User: What surface of the bacterial YwqJ-like deaminase does this antibody Fv cover?

Target: MSDTVPGTASSLLVQGTITSQTNLTGDGEPRLHPAVREFFDGLVPSLREPFLGYCAESALVSDRLYAVDARRADGGTTSLAEAPAHFAGAALVSRKVRPHGDPEHGAPAPLCRSCAALAEAFGITVLQDS

Starting Fv: VH: QVQLQESGPGLVKPSETLSLTCTVSGFSVSGGSWHWVRQAPGKGLEWLGVIRFDGNTYYNTPFTSRLTISVDTSKNQFSLKLSSVTAADTAVYYCARIDWLALAHWGQGTLVTVSS VL: EIVLTQSPDFQSVTPKEKVTITCRASQSVSNSLHWYQQKPDQSPKLLIKHAKTLESGIPSRFSGSGSGTDFTLTINSLEAEDAATYYCQQSKSDPLTFGQGTKLEIK

The predicted pose of the binder on its target:
């Protein structure tokens, strides 16, 4: 699918750490953690956006899980069943990114259907209007 | 890597329930979404349904009243039950798992014959 | 339900030839179309995913093209081991559906 998603910047707060990402706007391949891939593979088709895997929100969730894996003593990969526990109390906010002077710059950006389902499944609070 | 293997009786009498089990190795059954596909002798592939990681199921329209797909986490298995079978249900049954939206992992298949 | 119609149903082919198989969807499936190879008494094997992406371990003589409703699987230089039945399959909507299959035999 082409990368026609509008410019979005998102931030994820988990356990006192803030990370940020933007959506992919080219032919770049998203680096999705296996648990996120498995979640999307199990998502009903009506909730799968054409740009599945290119959203800033899924990149943030994926990055958090890769960071969790890097710290695992057993060298293992966090499963989909284990993944939600790593987002306890987490919050996520998304904003539009537009050229200087555009009144839409910094306005709330709603999550796409796929990433909204991901946030709900992982218990991540989505902050809509700051 | 993920491996899938079907098991169950190869012969089922008409009107009875066809029951098959897929054993999953190399992956936790509770963390995935699991599909059943069948193929009547000499015919094409027919998708039967899926059980998703959250327990939700979707069954192909012709099977909605007769098909049950379930998971047994203690044995790392998922199962198919098809009630009230007829000769038309004779087929090779495959369990399968998707990998990035395509059915990448398949069991070997098991033939089930519905006959008196 | 999305119906996939393959063409041809059957083709007898000579090694080294270029073979094309088409799949037409009754409505747009975007790029959510996948190709499988099935040899006698074997499970289907994923060849191409998302219309064009070659699955790991599949020889580069296989390629896929198309988007929306019209898709093509190409074998650029047929080898004897490619004698099999080929299926397209869509994952755009439930229920998942397969084409009726295309059987390739070696002359």

Model: It covers a helical stretch from R37 to G42, the nearby V44, P45, R48 and L52, and L80 from another helix. The patch mixes charged side chains with hydrophobic ones. Target residues have no prefix, while H: and L: mark the binder's heavy and light chains, each numbered sequentially. All structures and binding changes here are computed predictions, with no measurement to confirm them. Each variant is compared with its parent, the best design up to that point.

User: What happens with H:G32Y and H:R97H together?

Model: Predicted affinity is far lower. In the parent, H:R97 in CDR-H3 forms a salt bridge with E38, which H:G32 in CDR-H1 only grazes. The variant has no reliable pose, so its contacts are unknown. A shorter, mostly neutral histidine probably loses the bridge, and tyrosine may crowd the space beside E38, but either could be responsible.

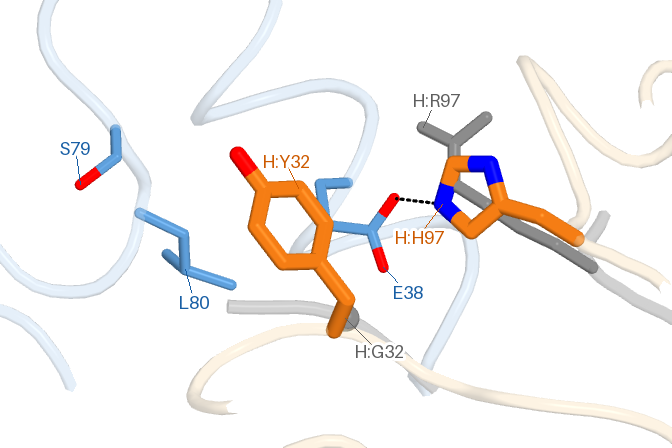
H:G32Y and H:R97H near E38, S79 and L80, with old side chains in gray, new ones in orange and target residues in blue. Here and below, any dashes link polar atoms that lie close in one sampled model; the text goes by what most predictions agree on, which may be fewer bonds.

User: And H:R52Y with H:D99E?

Model: This pair is much less likely to bind, by the model. H:R52 in CDR-H2 lies against G42 and V44 and hydrogen-bonds to the G42 backbone. H:D99 in CDR-H3 forms a salt bridge with R37 while sitting near the like-charged D41. No dependable placement emerges for the variant. Tyrosine may fail to copy arginine's flexible reach, and the longer glutamate may shift the balance between attraction and repulsion.

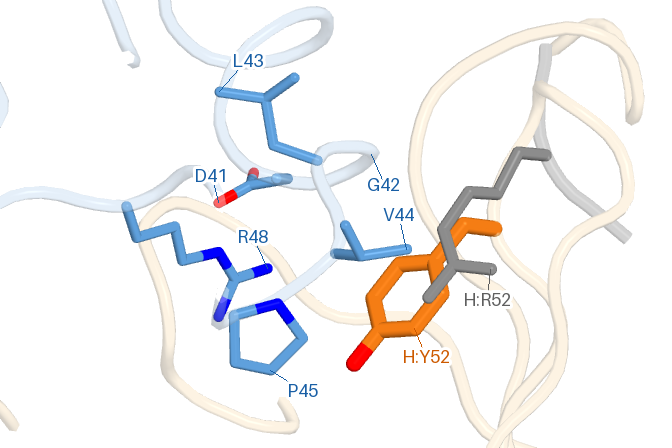
H:R52Y beside target residues D41 to P45 and R48.

User: What about H:R52W alone?

Model: It is predicted to be strongly deleterious. The new contacts cannot be assigned, but a broad, rigid indole plausibly fits poorly where arginine runs along G42 and V44. Both aromatic replacements are consistent with a need for a slender side chain, though only this variant isolates the position.

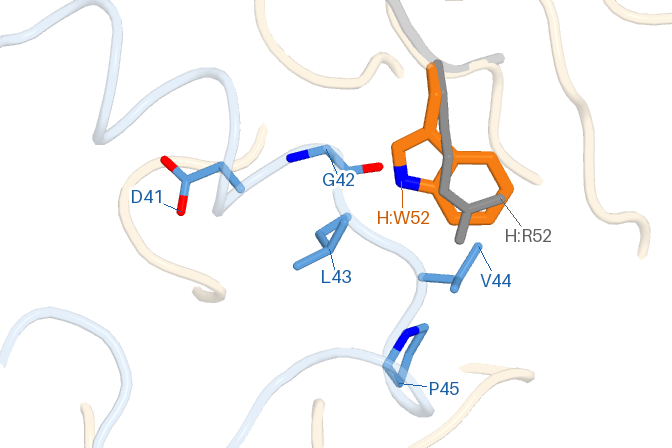
H:R52W laid onto the parent's pose, with target residues D41 to P45.

User: How does H:G32Q with H:D99E fare?

Model: Predicted affinity is again far lower, with no trustworthy pose. Glutamine adds bulk where glycine skims E38, and glutamate lengthens the acid between R37 and D41. Glycine also permits backbone shapes that other residues resist. H:D99E recurs in poorly ranked pairs, which makes it suspect without separating it from its partners.

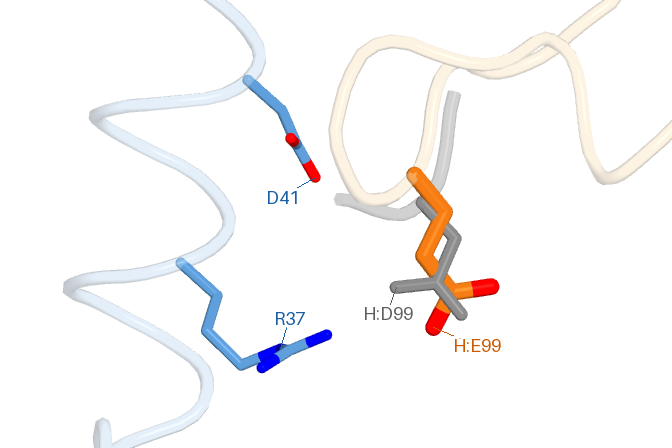
H:D99E laid onto the parent's pose, with R37 and D41.

User: What does L:K92Y do?

Model: It is predicted to be neutral, and the parent stays. Lysine at this CDR-L3 position only brushes P45, and tyrosine does the same. Such a marginal contact probably explains why exchanging a charge for a ring matters so little.

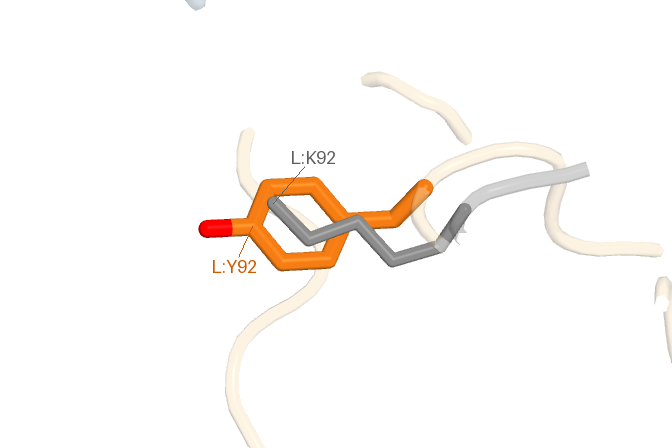
L:K92Y, with no target residue close enough to be drawn.

User: And H:L101I with L:S93L?

Model: The variant is less likely to bind, by the model. H:L101 in CDR-H3 hydrogen-bonds to D41 through its backbone and rests against R48 and L52, while L:S93 in CDR-L3 scarcely reaches P45. The variant's pose is uncertain. Isoleucine branches closer to the backbone and may disturb that fit, though the larger leucine on the light chain could also contribute.

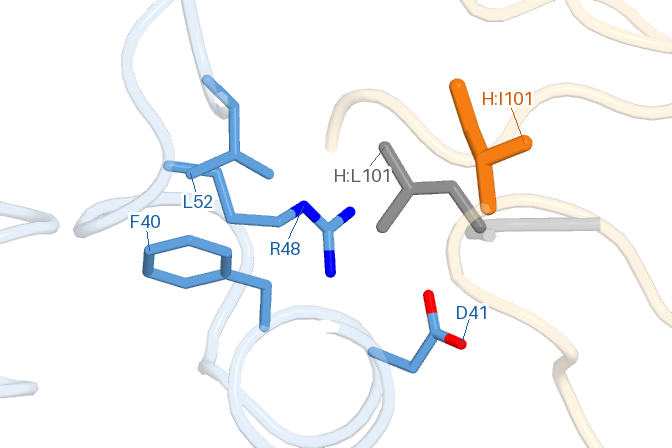
H:L101I laid onto the parent's pose, with F40, D41, R48 and L52.

User: What about H:L101W?

Model: Predicted affinity is much lower. No clear bound arrangement emerges, but tryptophan may be too large for leucine's place against R48 and L52, displacing the backbone from D41. Together with the isoleucine variant, this suggests that shape matters here as well as hydrophobicity.

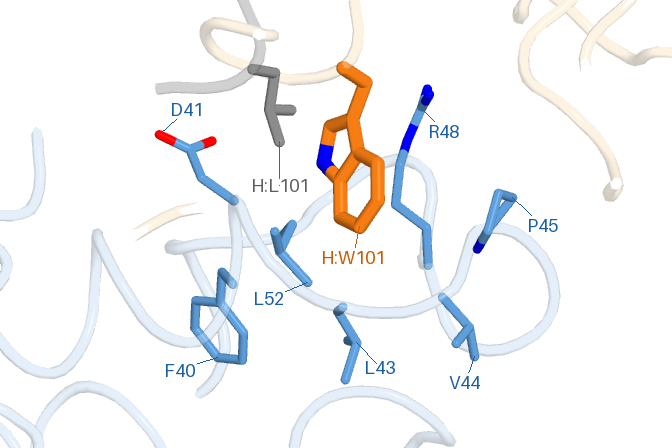
H:L101W among target residues including F40, D41, R48 and L52.

User: How does H:I98Y compare with the parent?

Model: The model makes it far less likely to bind. H:I98 in CDR-H3 sits against D41, the residue held by the backbones of H:W100 and H:L101. The tyrosine's contacts are unresolved, but its long ring could push this loop away from the aspartate.

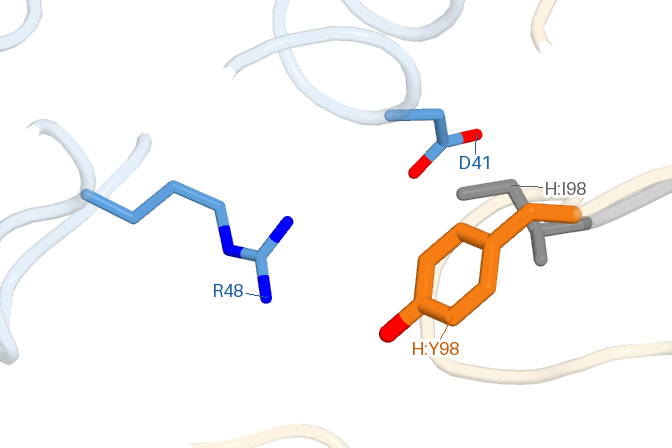
H:I98Y laid onto the parent's pose, with D41 and R48.

User: What comes of H:F53L with H:D99K?

Model: The combination is predicted to be highly deleterious. H:F53 in CDR-H2 covers F39, G42 and L80, a nonpolar surface that leucine may fill less well. Lysine in place of H:D99 might attract D41, but it would turn the pairing with R37 into repulsion. Without a reliable pose or separate variants, both explanations remain inferences.

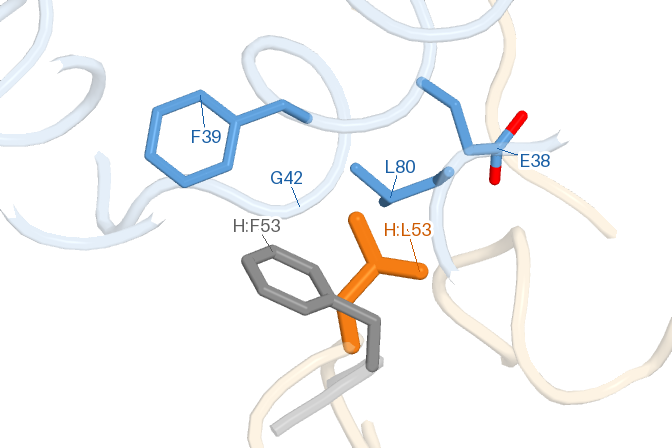
H:F53L laid onto the parent's pose, with E38, F39, G42 and L80.

User: And H:F27K?

Model: Predicted affinity is higher, and this variant becomes the parent. Phenylalanine at this CDR-H1 position simply leans on E38, whereas lysine forms a salt bridge with it. Matching the acid with a positive charge is the likely benefit. Elsewhere, H:S33 gains a hydrogen bond to the D41 backbone and H:W100 gains contact with G53, while H:R52 loses its hydrogen bond to G42.

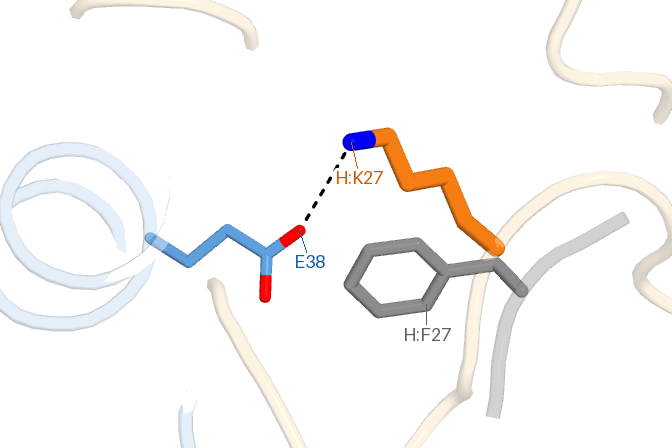
H:F27K beside E38.

User: What does L:L96Y do?

Model: The modelled interface improves, so the substitution joins H:F27K in the parent. Leucine at this CDR-L3 position has no consistent contact with the target, but tyrosine hydrogen-bonds to R48. Its greater length and hydroxyl tip probably let it engage a polar partner that leucine cannot.

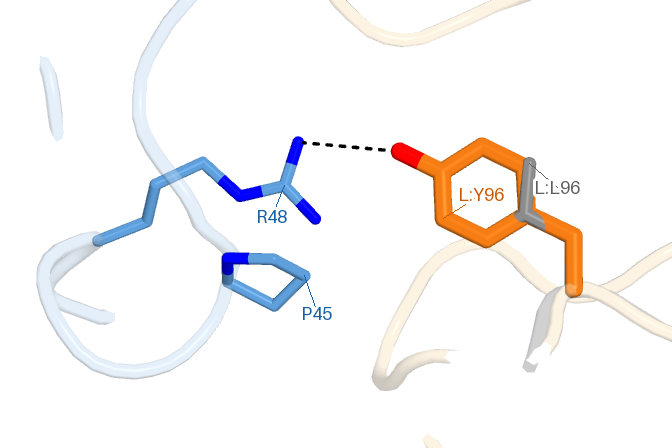
L:L96Y with P45 and R48.

User: How about H:F53Y with L:D94Q?

Model: Binding is much less likely, by the model, and the parent is kept. There, H:F53 lies against F39 and G42, and L:D94 in CDR-L3 against P45. The variant cannot be placed with confidence. Tyrosine may press a hydroxyl into a nonpolar spot, while glutamine changes both length and charge beside P45. Their effects cannot be separated.

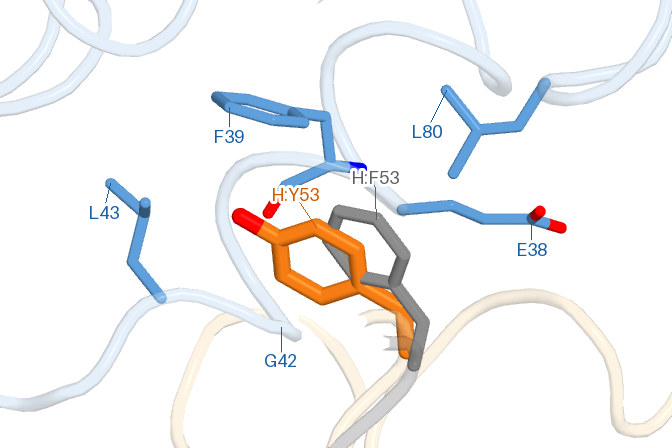
H:F53Y laid onto the parent's pose, with E38, F39, G42, L43 and L80.

User: And H:I98R?

Model: It is predicted to be strongly deleterious. Since isoleucine touches D41, arginine might seem a natural partner for that acid, yet no credible pose results. D41 already accepts hydrogen bonds from the CDR-H3 backbone, and a long side chain may disrupt them. Tyrosine and arginine both fare badly here, which suggests limited room.

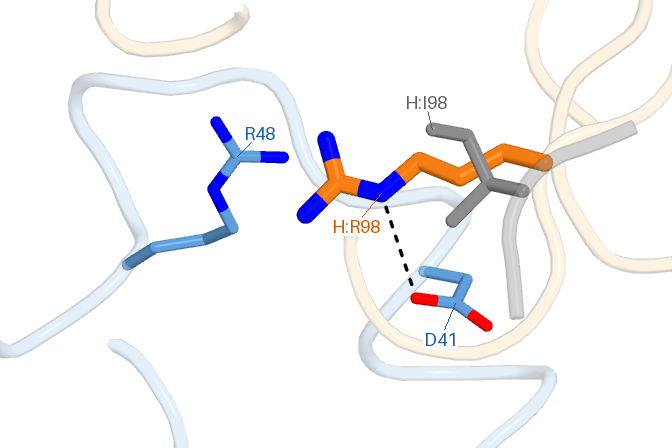
H:I98R with D41 and R48.

User: What happens with H:W34S and L:S91D?

Model: The pair is predicted to be beneficial, and both substitutions pass into the parent. In CDR-L3, L:D91 keeps serine's backbone hydrogen bond to R48 and adds a salt bridge to it. Neither H:W34 nor H:S34, in CDR-H1, makes steady contact with the target, though nearby H:G32 gains a backbone hydrogen bond to E38. The new charge pair is an appealing explanation, but an indirect effect of removing the tryptophan is also possible.

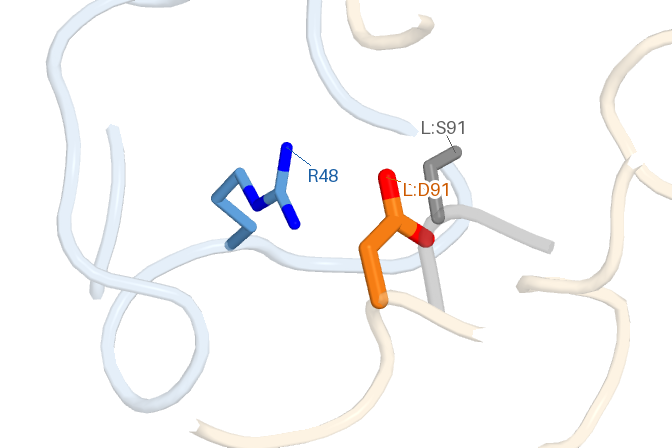
L:S91D beside R48.

User: What about H:N56M with L:K49N?

Model: The modelled interface deteriorates, so neither is kept. H:N56 in CDR-H2 lightly touches V44, and the framework residue L:K49 just reaches E29. Neither replacement holds a steady contact. Losing a positive charge near E29 may matter, but such faint contacts do not clearly explain the result.

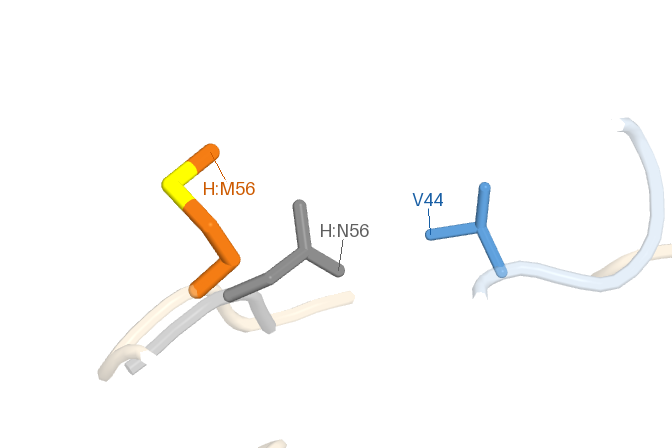
H:N56M near V44.

User: Which design ranks highest overall?

Model: The one carrying H:F27K, H:W34S, L:S91D and L:L96Y. Its predicted affinity is far higher than that of the starting Fv, and its interface is modelled with confidence.

Final Fv: VH: QVQLQESGPGLVKPSETLSLTCTVSGKSVSGGSSHWVRQAPGKGLEWLGVIRFDGNTYYNTPFTSRLTISVDTSKNQFSLKLSSVTAADTAVYYCARIDWLALAHWGQGTLVTVSS VL: EIVLTQSPDFQSVTPKEKVTITCRASQSVSNSLHWYQQKPDQSPKLLIKHAKTLESGIPSRFSGSGSGTDFTLTINSLEAEDAATYYCQQDKSDPYTFGQGTKLEIK

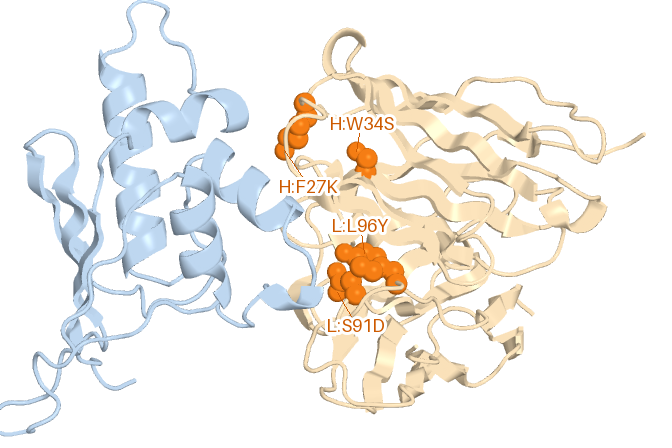
The whole final complex, with the target in pale blue, the binder in pale orange and the side chains that differ from the start as orange spheres.

User: So what does this target want from a binder?

Model: The predictions favor complementary charges around a closely fitted core. E38 takes positive partners, H:K27 and H:R97, along with backbone hydrogen bonding from H:G32. R48 pairs with the acidic L:D91, although that substitution is only assessed together with H:W34S. The polar-tipped L:Y96 is also favored, but its hydrogen bond to R48 is not among the final design's contacts.

In the core, D41 is held by the backbones of H:W100 and H:L101, with the compact, hydrophobic H:I98 alongside and H:S33 bonding to its backbone. The large ring of H:W100 spreads over E29, P30, L32, R37, F40 and L52, though no variant tests it. H:F53 supplies a nonpolar ring for F39, G42 and L80, H:R52 a slender chain along G42 and V44, and H:L101 a leucine against L52.

The predictions disfavor larger side chains in place of H:I98 or H:L101 and aromatic rings in place of H:R52. Changes to H:G32, H:F53, H:R97 and H:D99 also look risky, on the weaker evidence of paired substitutions. What they favor is keeping the core's shapes and adding charged or hydrogen-bonding partners within reach of E38 and R48.